# Antibody Fv designs against a bacterial nucleotidyltransferase

The starting design is an antibody Fv with no well-defined placement on its target, a bacterial nucleotidyltransferase (possibly a single domain of it). All structures and binding outcomes described here are computed predictions, not measurements.

Target sequence: MALRQEILSTLKQAKNALTDRYGIQALALFGSYSREDANTDSDVDILVELKSPIGIRFIDLADELETLLHRKVDLVSRNGIKPKYFASIERDLIYV

Starting Fv: VH: EVQLQESGPSLVKPSQTLSLTCSVTGDSGKFNLWSWIRKFPGNKLEYMGYILNSDNTVYHPSLKSRISITRDTSKNQYYLQLNSVTTEDTATYYCARLSLDYWGQGTSVTVSS VL: DIVLTQSPATLSVTPGDSVSLSCRASQSVGSHLHWYQQKSHESPRLLIKYASTLMSGIPSRFSGSGSGTDFTLSINSVETEDFGMYFCQQRSPNLYTFGGGTKLEIK

The predicted pose of the binder on its target:
Amino acid sequence: MALRQEILSTLKQAKNALTDRYGIQALALFGSYSREDANTDSDVDILVELKSPIGIRFIDLADELETLLHRKVDLVSRNGIKPKYFASIERDLIYV
Amino acid sequence: EVQLQESGPSLVKPSQTLSLTCSVTGDSGKFNLWSWIRKFPGNKLEYMGYILNSDNTVYHPSLKSRISITRDTSKNQYYLQLNSVTTEDTATYYCARLSLDYWGQGTSVTVSS
Amino acid sequence: DIVLTQSPATLSVTPGDSVSLSCRASQSVGSHLHWYQQKSHESPRLLIKYASTLMSGIPSRFSGSGSGTDFTLSINSVETEDFGMYFCQQRSPNLYTFGGGTKLEIK
């Protein structure tokens, strides 16, 4: 059982519903869970690309992902991310 | 750990502009959404508005004609301006993360002649 | 606009009592209702999100229930550190709103 595979499978299964609700263009895992070096206290790092800004509903999306994954989620928007930070995570990204 | 600290004047005269600063430390540099809230005498809370990393803002409708929320990303600081204040703007002002899981200590502002 | 009405405004109790605080929304908010505690000289602290989900580090004597328009925060066997203000809060698409608060004070 690979924890990374469990997370990716859950995200793949939820993507259509989340897209309908929030307008998602892309959804990706990155960080320690993507590299498979996470510990039990690690947040799940997720990148989302949105068709248009969703404002406060961004917090609802993050909370929904936490419920689905049963883990703390650190949700990052592609639109709002600093270019230097994106470059640092780009090789870790696994899109679903 | 994220820490927030409000700063600014404790006394402002009516008709002046109230200007407050929120300084953020311990932030990871990820996408951050910040808001301003105030607590009136009598313990009533009012959500004033928020700013996104795209600089889009959303304001309470009763304030939108006189409020401005801005930021300086190089200083990791967030600013509140409230124009044309009256004694009814006397409150404790807080900055907080949009999910409201981290709040500053608050700064007390009195509007008085 | 969604108005949140909290009752009672003040609740005087002895430590060890069990209490319930009410929050009523002017229109349905589903389960999108959150509870905050603010003690004297402290900033508000999130206790419960989405009506019933207890935040990490919050004592299990706190619980929340309800959906739609009627919500309850319960404290089983109040302790002295529980005295202070309690606020309900909801997220609308564009704006948060808070209830007027309930003051929990020692009898």
């Amino acid at each position: 059982m690979a924890l990374r595979q469990e997370i990716l499978s859950t995200l793949k299964q939820a993507k259509n519903a989340l897209t309908d609700r929030y307008g998602i263009q892309a959804l990706a895992l990155f960080g320690s869970y993507s590299r498979e070096d996470a510990n039990t206290d690690s947040d799940v790092d997720i990148l989302v690309e949105l068709k248009s800004p969703i404002g406060i509903r961004f917090i609802d999306l993050a909370d929904e992902l936490e419920t689905l994954l049963h883990r703390k989620v650190d949700l990052v928007s592609r639109n709002g991310i600093k270019p230097k930070y994106f470059a640092s995570i780009e090789r870790d990204l696994i899109y679903v | 750990e994220v820490q927030l600290q409000e700063s600014g004047p404790s006394l402002v005269k009516p008709s002046q502009t109230l200007s407050l600063t929120c300084s953020v430390t311990g932030d990871s540099g990820k996408f951050n959404l910040w808001s301003w809230i105030r607590k009136f005498p009598g313990n009533k809370l009012e959500y004033m508005g928020y700013i996104l990393n795209s600089d889009n803002t959303v304001y309470h409708p009763s304030l939108k004609s006189r409020i401005s929320i801005t930021r300086d990303t190089s200083k990791n600081q967030y600013y509140l301006q409230l124009n044309s204040v009256t004694t009814e703007d006397t409150a404790t002002y807080y900055c907080a993360r949009l999910s409201l899981d981290y709040w500053g200590q608050g700064t007390s502002v009195t509007v008085s002649s | 606009d969604i108005v949140l009405t909290q009752s009672p405004a003040t609740l005087s109790v002895t430590p060890g009592d069990s209490v319930s605080l009410s929050c009523r929304a002017s229109q349905s908010v589903g389960s999108h209702l959150h509870w905050y505690q603010q003690k004297s000289h402290e900033s508000p602290r999130l206790l419960i999100k989405y009506a019933s989900t207890l935040m990490s580090g919050i004592p299990s004597r706190f619980s929340g229930s309800g959906s739609g328009t009627d919500f309850t925060l319960s404290i089983n066997s109040v302790e002295t550190e529980d005295f202070g203000m309690y606020f309900c809060q909801q997220r609308s698409p564009n704006l948060y709103t808070f209830g007027g608060g309930t003051k929990l004070e020692i009898k």

Residues are numbered sequentially along each chain, not by an antibody numbering scheme. Each design is made from the best so far, called the incumbent, and compared with it.

## The CDR loops of both chains

With heavy-chain N56L + light-chain P93L, the binder likely ranks below the incumbent. Leucine replaces a polar amide in CDR-H2 and a backbone-constraining proline in CDR-L3. The Fv has no reliable placement before or after, so contacts cannot explain the decline, and neither edit can be singled out.

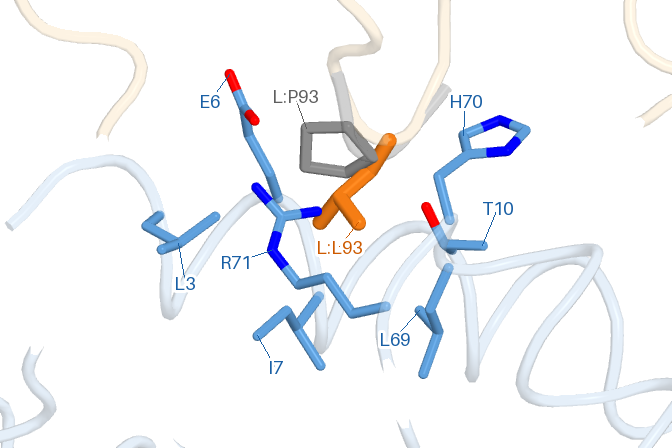
Light-chain P93L near target Leu3, Glu6, Ile7, Thr10, Leu69, His70 and Arg71, with the old binder laid onto the new pose, the old side chain gray, the new one orange and target residues blue. Here and below, any dashes link polar atoms that lie close in one sampled model; the description keeps to bonds found in a majority of the models.

When light-chain H32D is introduced, predicted affinity for the target falls. The edit exchanges an imidazole ring in CDR-L1 for a short, negatively charged side chain. The binding mode remains uncertain, leaving no contact to account for the loss.

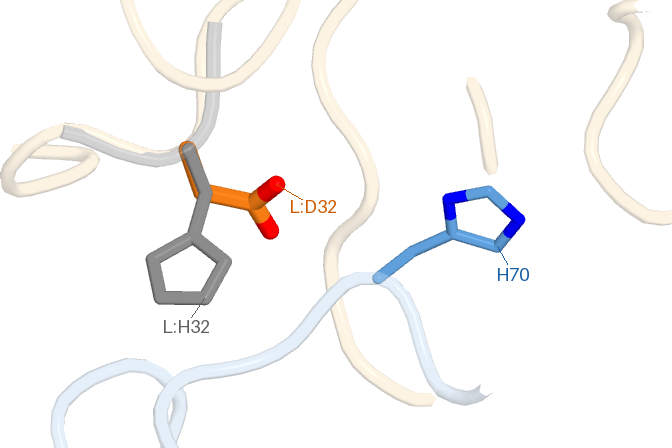
Light-chain H32D and target His70, with the old binder laid onto the new pose.

Heavy-chain Y50H + light-chain L95F is expected to leave binding about as it is. CDR-H2 receives a smaller, more polar ring and CDR-L3 gains an aromatic one, but the Fv still finds no definite site.

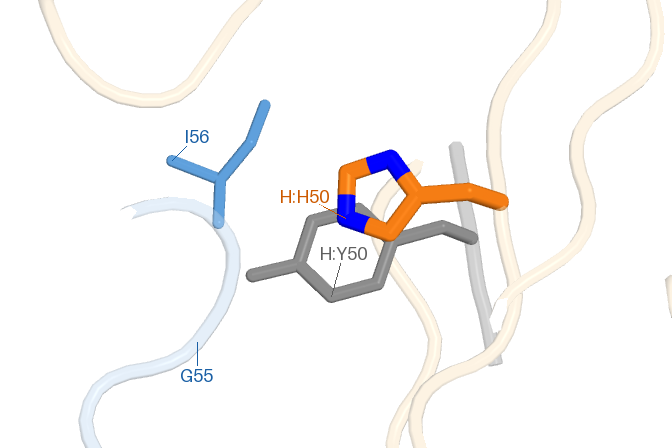
Heavy-chain Y50H with target Gly55 and Ile56.

In the heavy-chain L98P mutant, modelled binding is roughly preserved. Proline restricts the backbone of the short CDR-H3 and removes a protruding hydrophobic side chain. Neither version docks convincingly, so this says little about what a bound loop would tolerate.

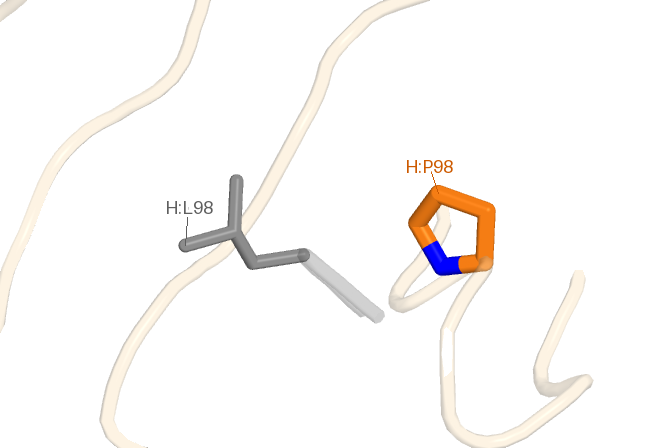
Heavy-chain L98P, with the old binder laid onto the new pose and no target residue close enough to draw.

The heavy-chain L33I variant is predicted to associate with the target about as readily as the incumbent. This CDR-H1 edit keeps the size and hydrophobicity of the side chain while moving its branch closer to the backbone. The placement stays unresolved.

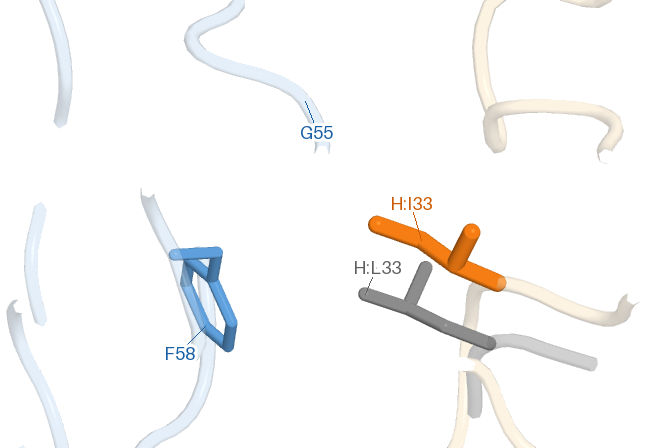
Heavy-chain L33I with target Gly55 and Phe58.

With light-chain S92H, the binder likely ranks alongside the incumbent. Histidine offers CDR-L3 more reach and surface than serine, but it forms no persistent contact with the target.

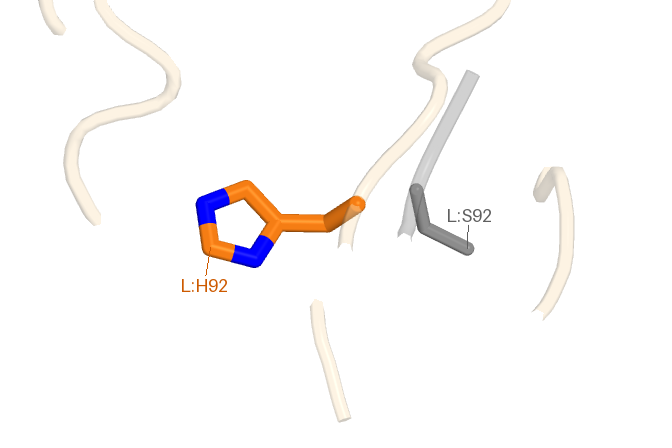
Light-chain S92H, with no target residue close enough to draw.

When light-chain S92D is introduced instead, predicted affinity holds, and the binding mode is again undefined. Neither a ring nor a negative charge at this position appears to matter much in this background.

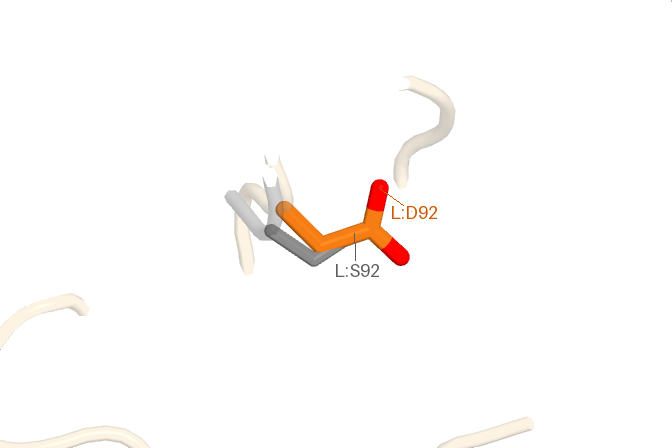
Light-chain S92D, with no target residue near enough to be shown.

Heavy-chain V58N is expected to make little difference to binding. A small hydrophobic residue in CDR-H2 becomes a polar amide, with no dependable pose for either. The starting design remains the incumbent.

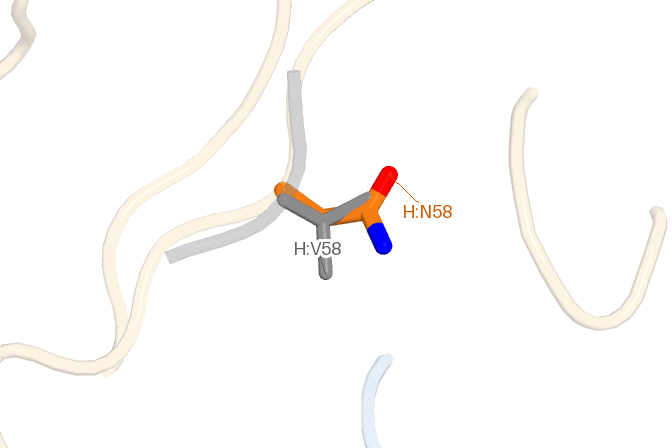
Heavy-chain V58N, with no target residue within drawing range.

## CDR-H1 and the light-chain side

In the heavy-chain L33G + light-chain Y96M mutant, modelled binding is greatly enhanced. The previously unplaced Fv now adopts a defined pose, in which light-chain Met96 of CDR-L3 rests against Ile56 in a target helix. Heavy-chain Gly33 of CDR-H1 has no lasting contact of its own.

Flexible, nonpolar methionine may fit against isoleucine more easily than a rigid tyrosine ring. Glycine may clear space or let CDR-H1 change shape, as the equally bulky isoleucine would not. Because the edits arrive together, their contributions cannot be separated. Both are carried forward in the new incumbent.

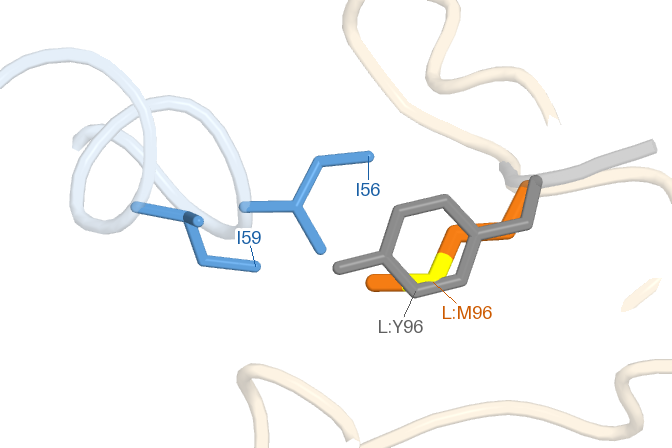
Light-chain Y96M with target Ile56 and Ile59.

The light-chain N94D variant is predicted to associate less readily than the incumbent. Asn94 in CDR-L3 only grazes target Ile56, and aspartate loses even that contact. The side chains are nearly the same shape, so charge is the likely cause. A carboxylate is costly to desolvate beside a hydrophobic residue, and the same target helical region already carries acidic Asp60 and Asp63.

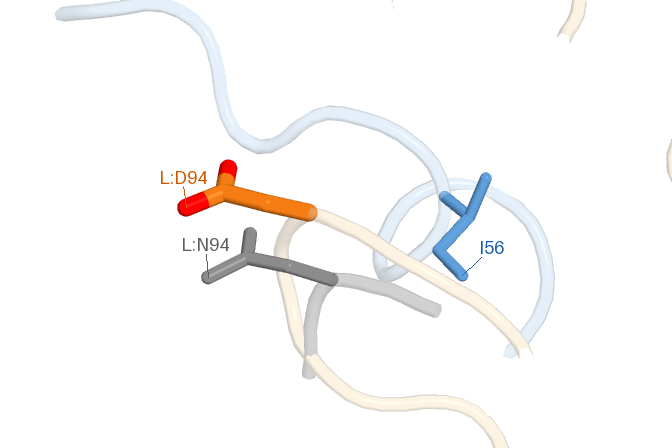
Light-chain N94D with target Ile56.

With light-chain K49R, the binder likely ranks level with the incumbent. This framework lysine lies against target Asp63 and forms salt bridges with Asp63 and Glu66, and arginine does the same. Elsewhere, heavy-chain Leu98 loses its contact with target Ile59. The acidic patch appears to accept either positive side chain, and lysine stays.

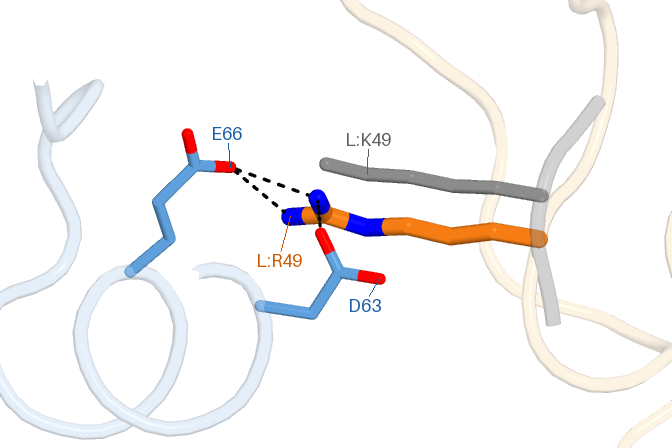
Light-chain K49R with target Asp63 and Glu66.

## Heavy-chain position 32 and the tyrosines of CDR-H2 and CDR-L2

When heavy-chain N32S + Y50E is introduced, predicted affinity falls sharply. In the incumbent, heavy-chain Asn32 of CDR-H1 leans on target Phe58 and hydrogen-bonds to the backbone of target Leu75 and Ser77. Heavy-chain Tyr50 of CDR-H2 covers target Gly55 and Ile56. With both replaced, the Fv no longer has a defined pose.

Serine may be too short to reach the same backbone groups, while glutamate puts a charge where an aromatic ring met nonpolar surface. Either edit, or both, could be responsible.

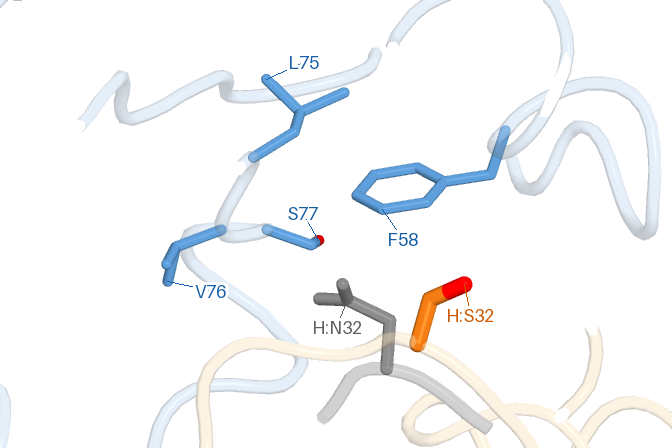
Heavy-chain N32S with target Phe58, Leu75, Val76 and Ser77.

Heavy-chain N32G is expected to weaken binding. Without the asparagine side chain, the hydrogen bonds to target Leu75 and Ser77 disappear and only a glancing contact with Phe58 remains. Heavy-chain Leu98 gains contact with target Ile56, but this does not compensate. Since the edit is made alone, it suggests that position 32 needs a side chain able to reach the target.

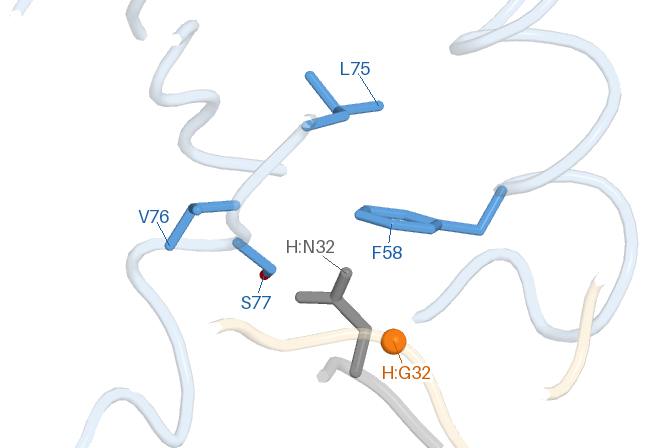
Heavy-chain N32G with target Phe58, Leu75, Val76 and Ser77.

In the light-chain Y50R mutant, modelled binding is essentially preserved. This CDR-L2 tyrosine hydrogen-bonds to target Asp60 and Asp63 and sits against Asp63. Arginine keeps the packing and trades the hydrogen bonds for a salt bridge with Asp63, while heavy-chain Ser28 picks up contact with target Tyr85. The exchange seems to be an even one, perhaps because light-chain Lys49 already supplies positive charge here. Tyrosine is retained.

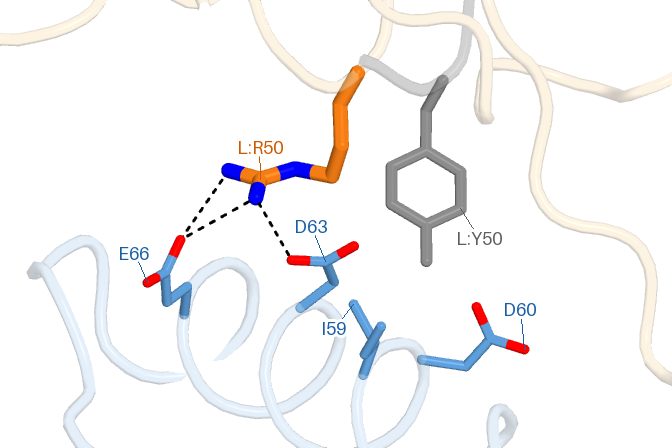
Light-chain Y50R with target Ile59, Asp60, Asp63 and Glu66.

The heavy-chain N32Y variant is predicted to associate far more readily than the incumbent. Where asparagine hydrogen-bonded to the backbone of target Leu75 and Ser77, tyrosine bonds to the backbone of Ile54 and Gly55 in a target loop. It keeps the contact with Phe58 and also lies against Gly55 and Ser77. A large ring with a polar tip plausibly fills this site more completely, which fits the predicted order of tyrosine above asparagine above glycine.

The surrounding loops adjust as well. Heavy-chain Gly29 forms a backbone-to-backbone hydrogen bond with target Lys82, heavy-chain Asn53 bonds to the backbone of target Asn79, and heavy-chain Ser28 meets target Tyr85. Heavy-chain Leu98 leaves target Ile59, and heavy-chain Lys30 no longer packs against target Asp74, although it is salt-bridged to it in this design. The edit is carried forward.

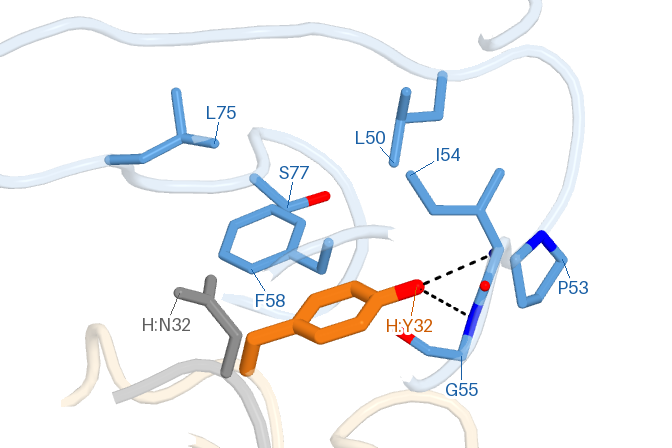
Heavy-chain N32Y with target Leu50, Pro53, Ile54, Gly55, Phe58, Leu75 and Ser77.

## The whole interface

The best design overall carries heavy-chain N32Y + L33G and light-chain Y96M. It is predicted to bind far better than the starting Fv, with a confidently modelled interface.

Final Fv: VH: EVQLQESGPSLVKPSQTLSLTCSVTGDSGKFYGWSWIRKFPGNKLEYMGYILNSDNTVYHPSLKSRISITRDTSKNQYYLQLNSVTTEDTATYYCARLSLDYWGQGTSVTVSS VL: DIVLTQSPATLSVTPGDSVSLSCRASQSVGSHLHWYQQKSHESPRLLIKYASTLMSGIPSRFSGSGSGTDFTLSINSVETEDFGMYFCQQRSPNLMTFGGGTKLEIK

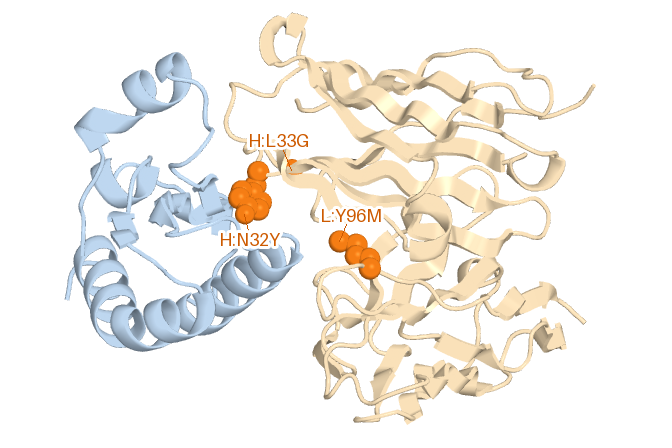
The whole final complex, with the target pale blue, the binder pale orange and the side chains that differ from the start shown as orange spheres.

The predictions favor a binder that covers the target's hydrophobic patch of Ile56, Phe58 and Ile59 and hydrogen-bonds to the adjoining loop. The clearest preference is for tyrosine at heavy-chain 32, against target Phe58 and the Ile54–Gly55 backbone. Glycine at heavy-chain 33 and methionine at light-chain 96 are favored as a pair. Methionine shares target Ile56 with heavy-chain Tyr50, while heavy-chain Ser99 meets target Ile59.

Along the acidic face of Asp60, Asp63 and Glu66, the predictions favor positive or hydrogen-bond-donating side chains. Lysine or arginine serves at light-chain 49, and tyrosine or arginine at light-chain 50. Light-chain Arg91, which is never varied, spans both kinds of surface, lying against target Ile56 and Ile59 and forming salt bridges with Asp60 and Asp63.

The remaining contacts are modelled but not individually tested. Heavy-chain Lys30 pairs with target Asp74 and rests on Val76 and Tyr85. Heavy-chain Leu52, Asn53 and Asn56 meet target Gly55, Gly80 and Pro53, respectively, and heavy-chain framework residues Thr73 and Asn76 hydrogen-bond to target Lys82.

The predictions disfavor removing the side chain at heavy-chain 32 and placing a negative charge beside target Ile56, as at light-chain 94. Above all, they disfavor the combination of serine at heavy-chain 32 with glutamate at heavy-chain 50.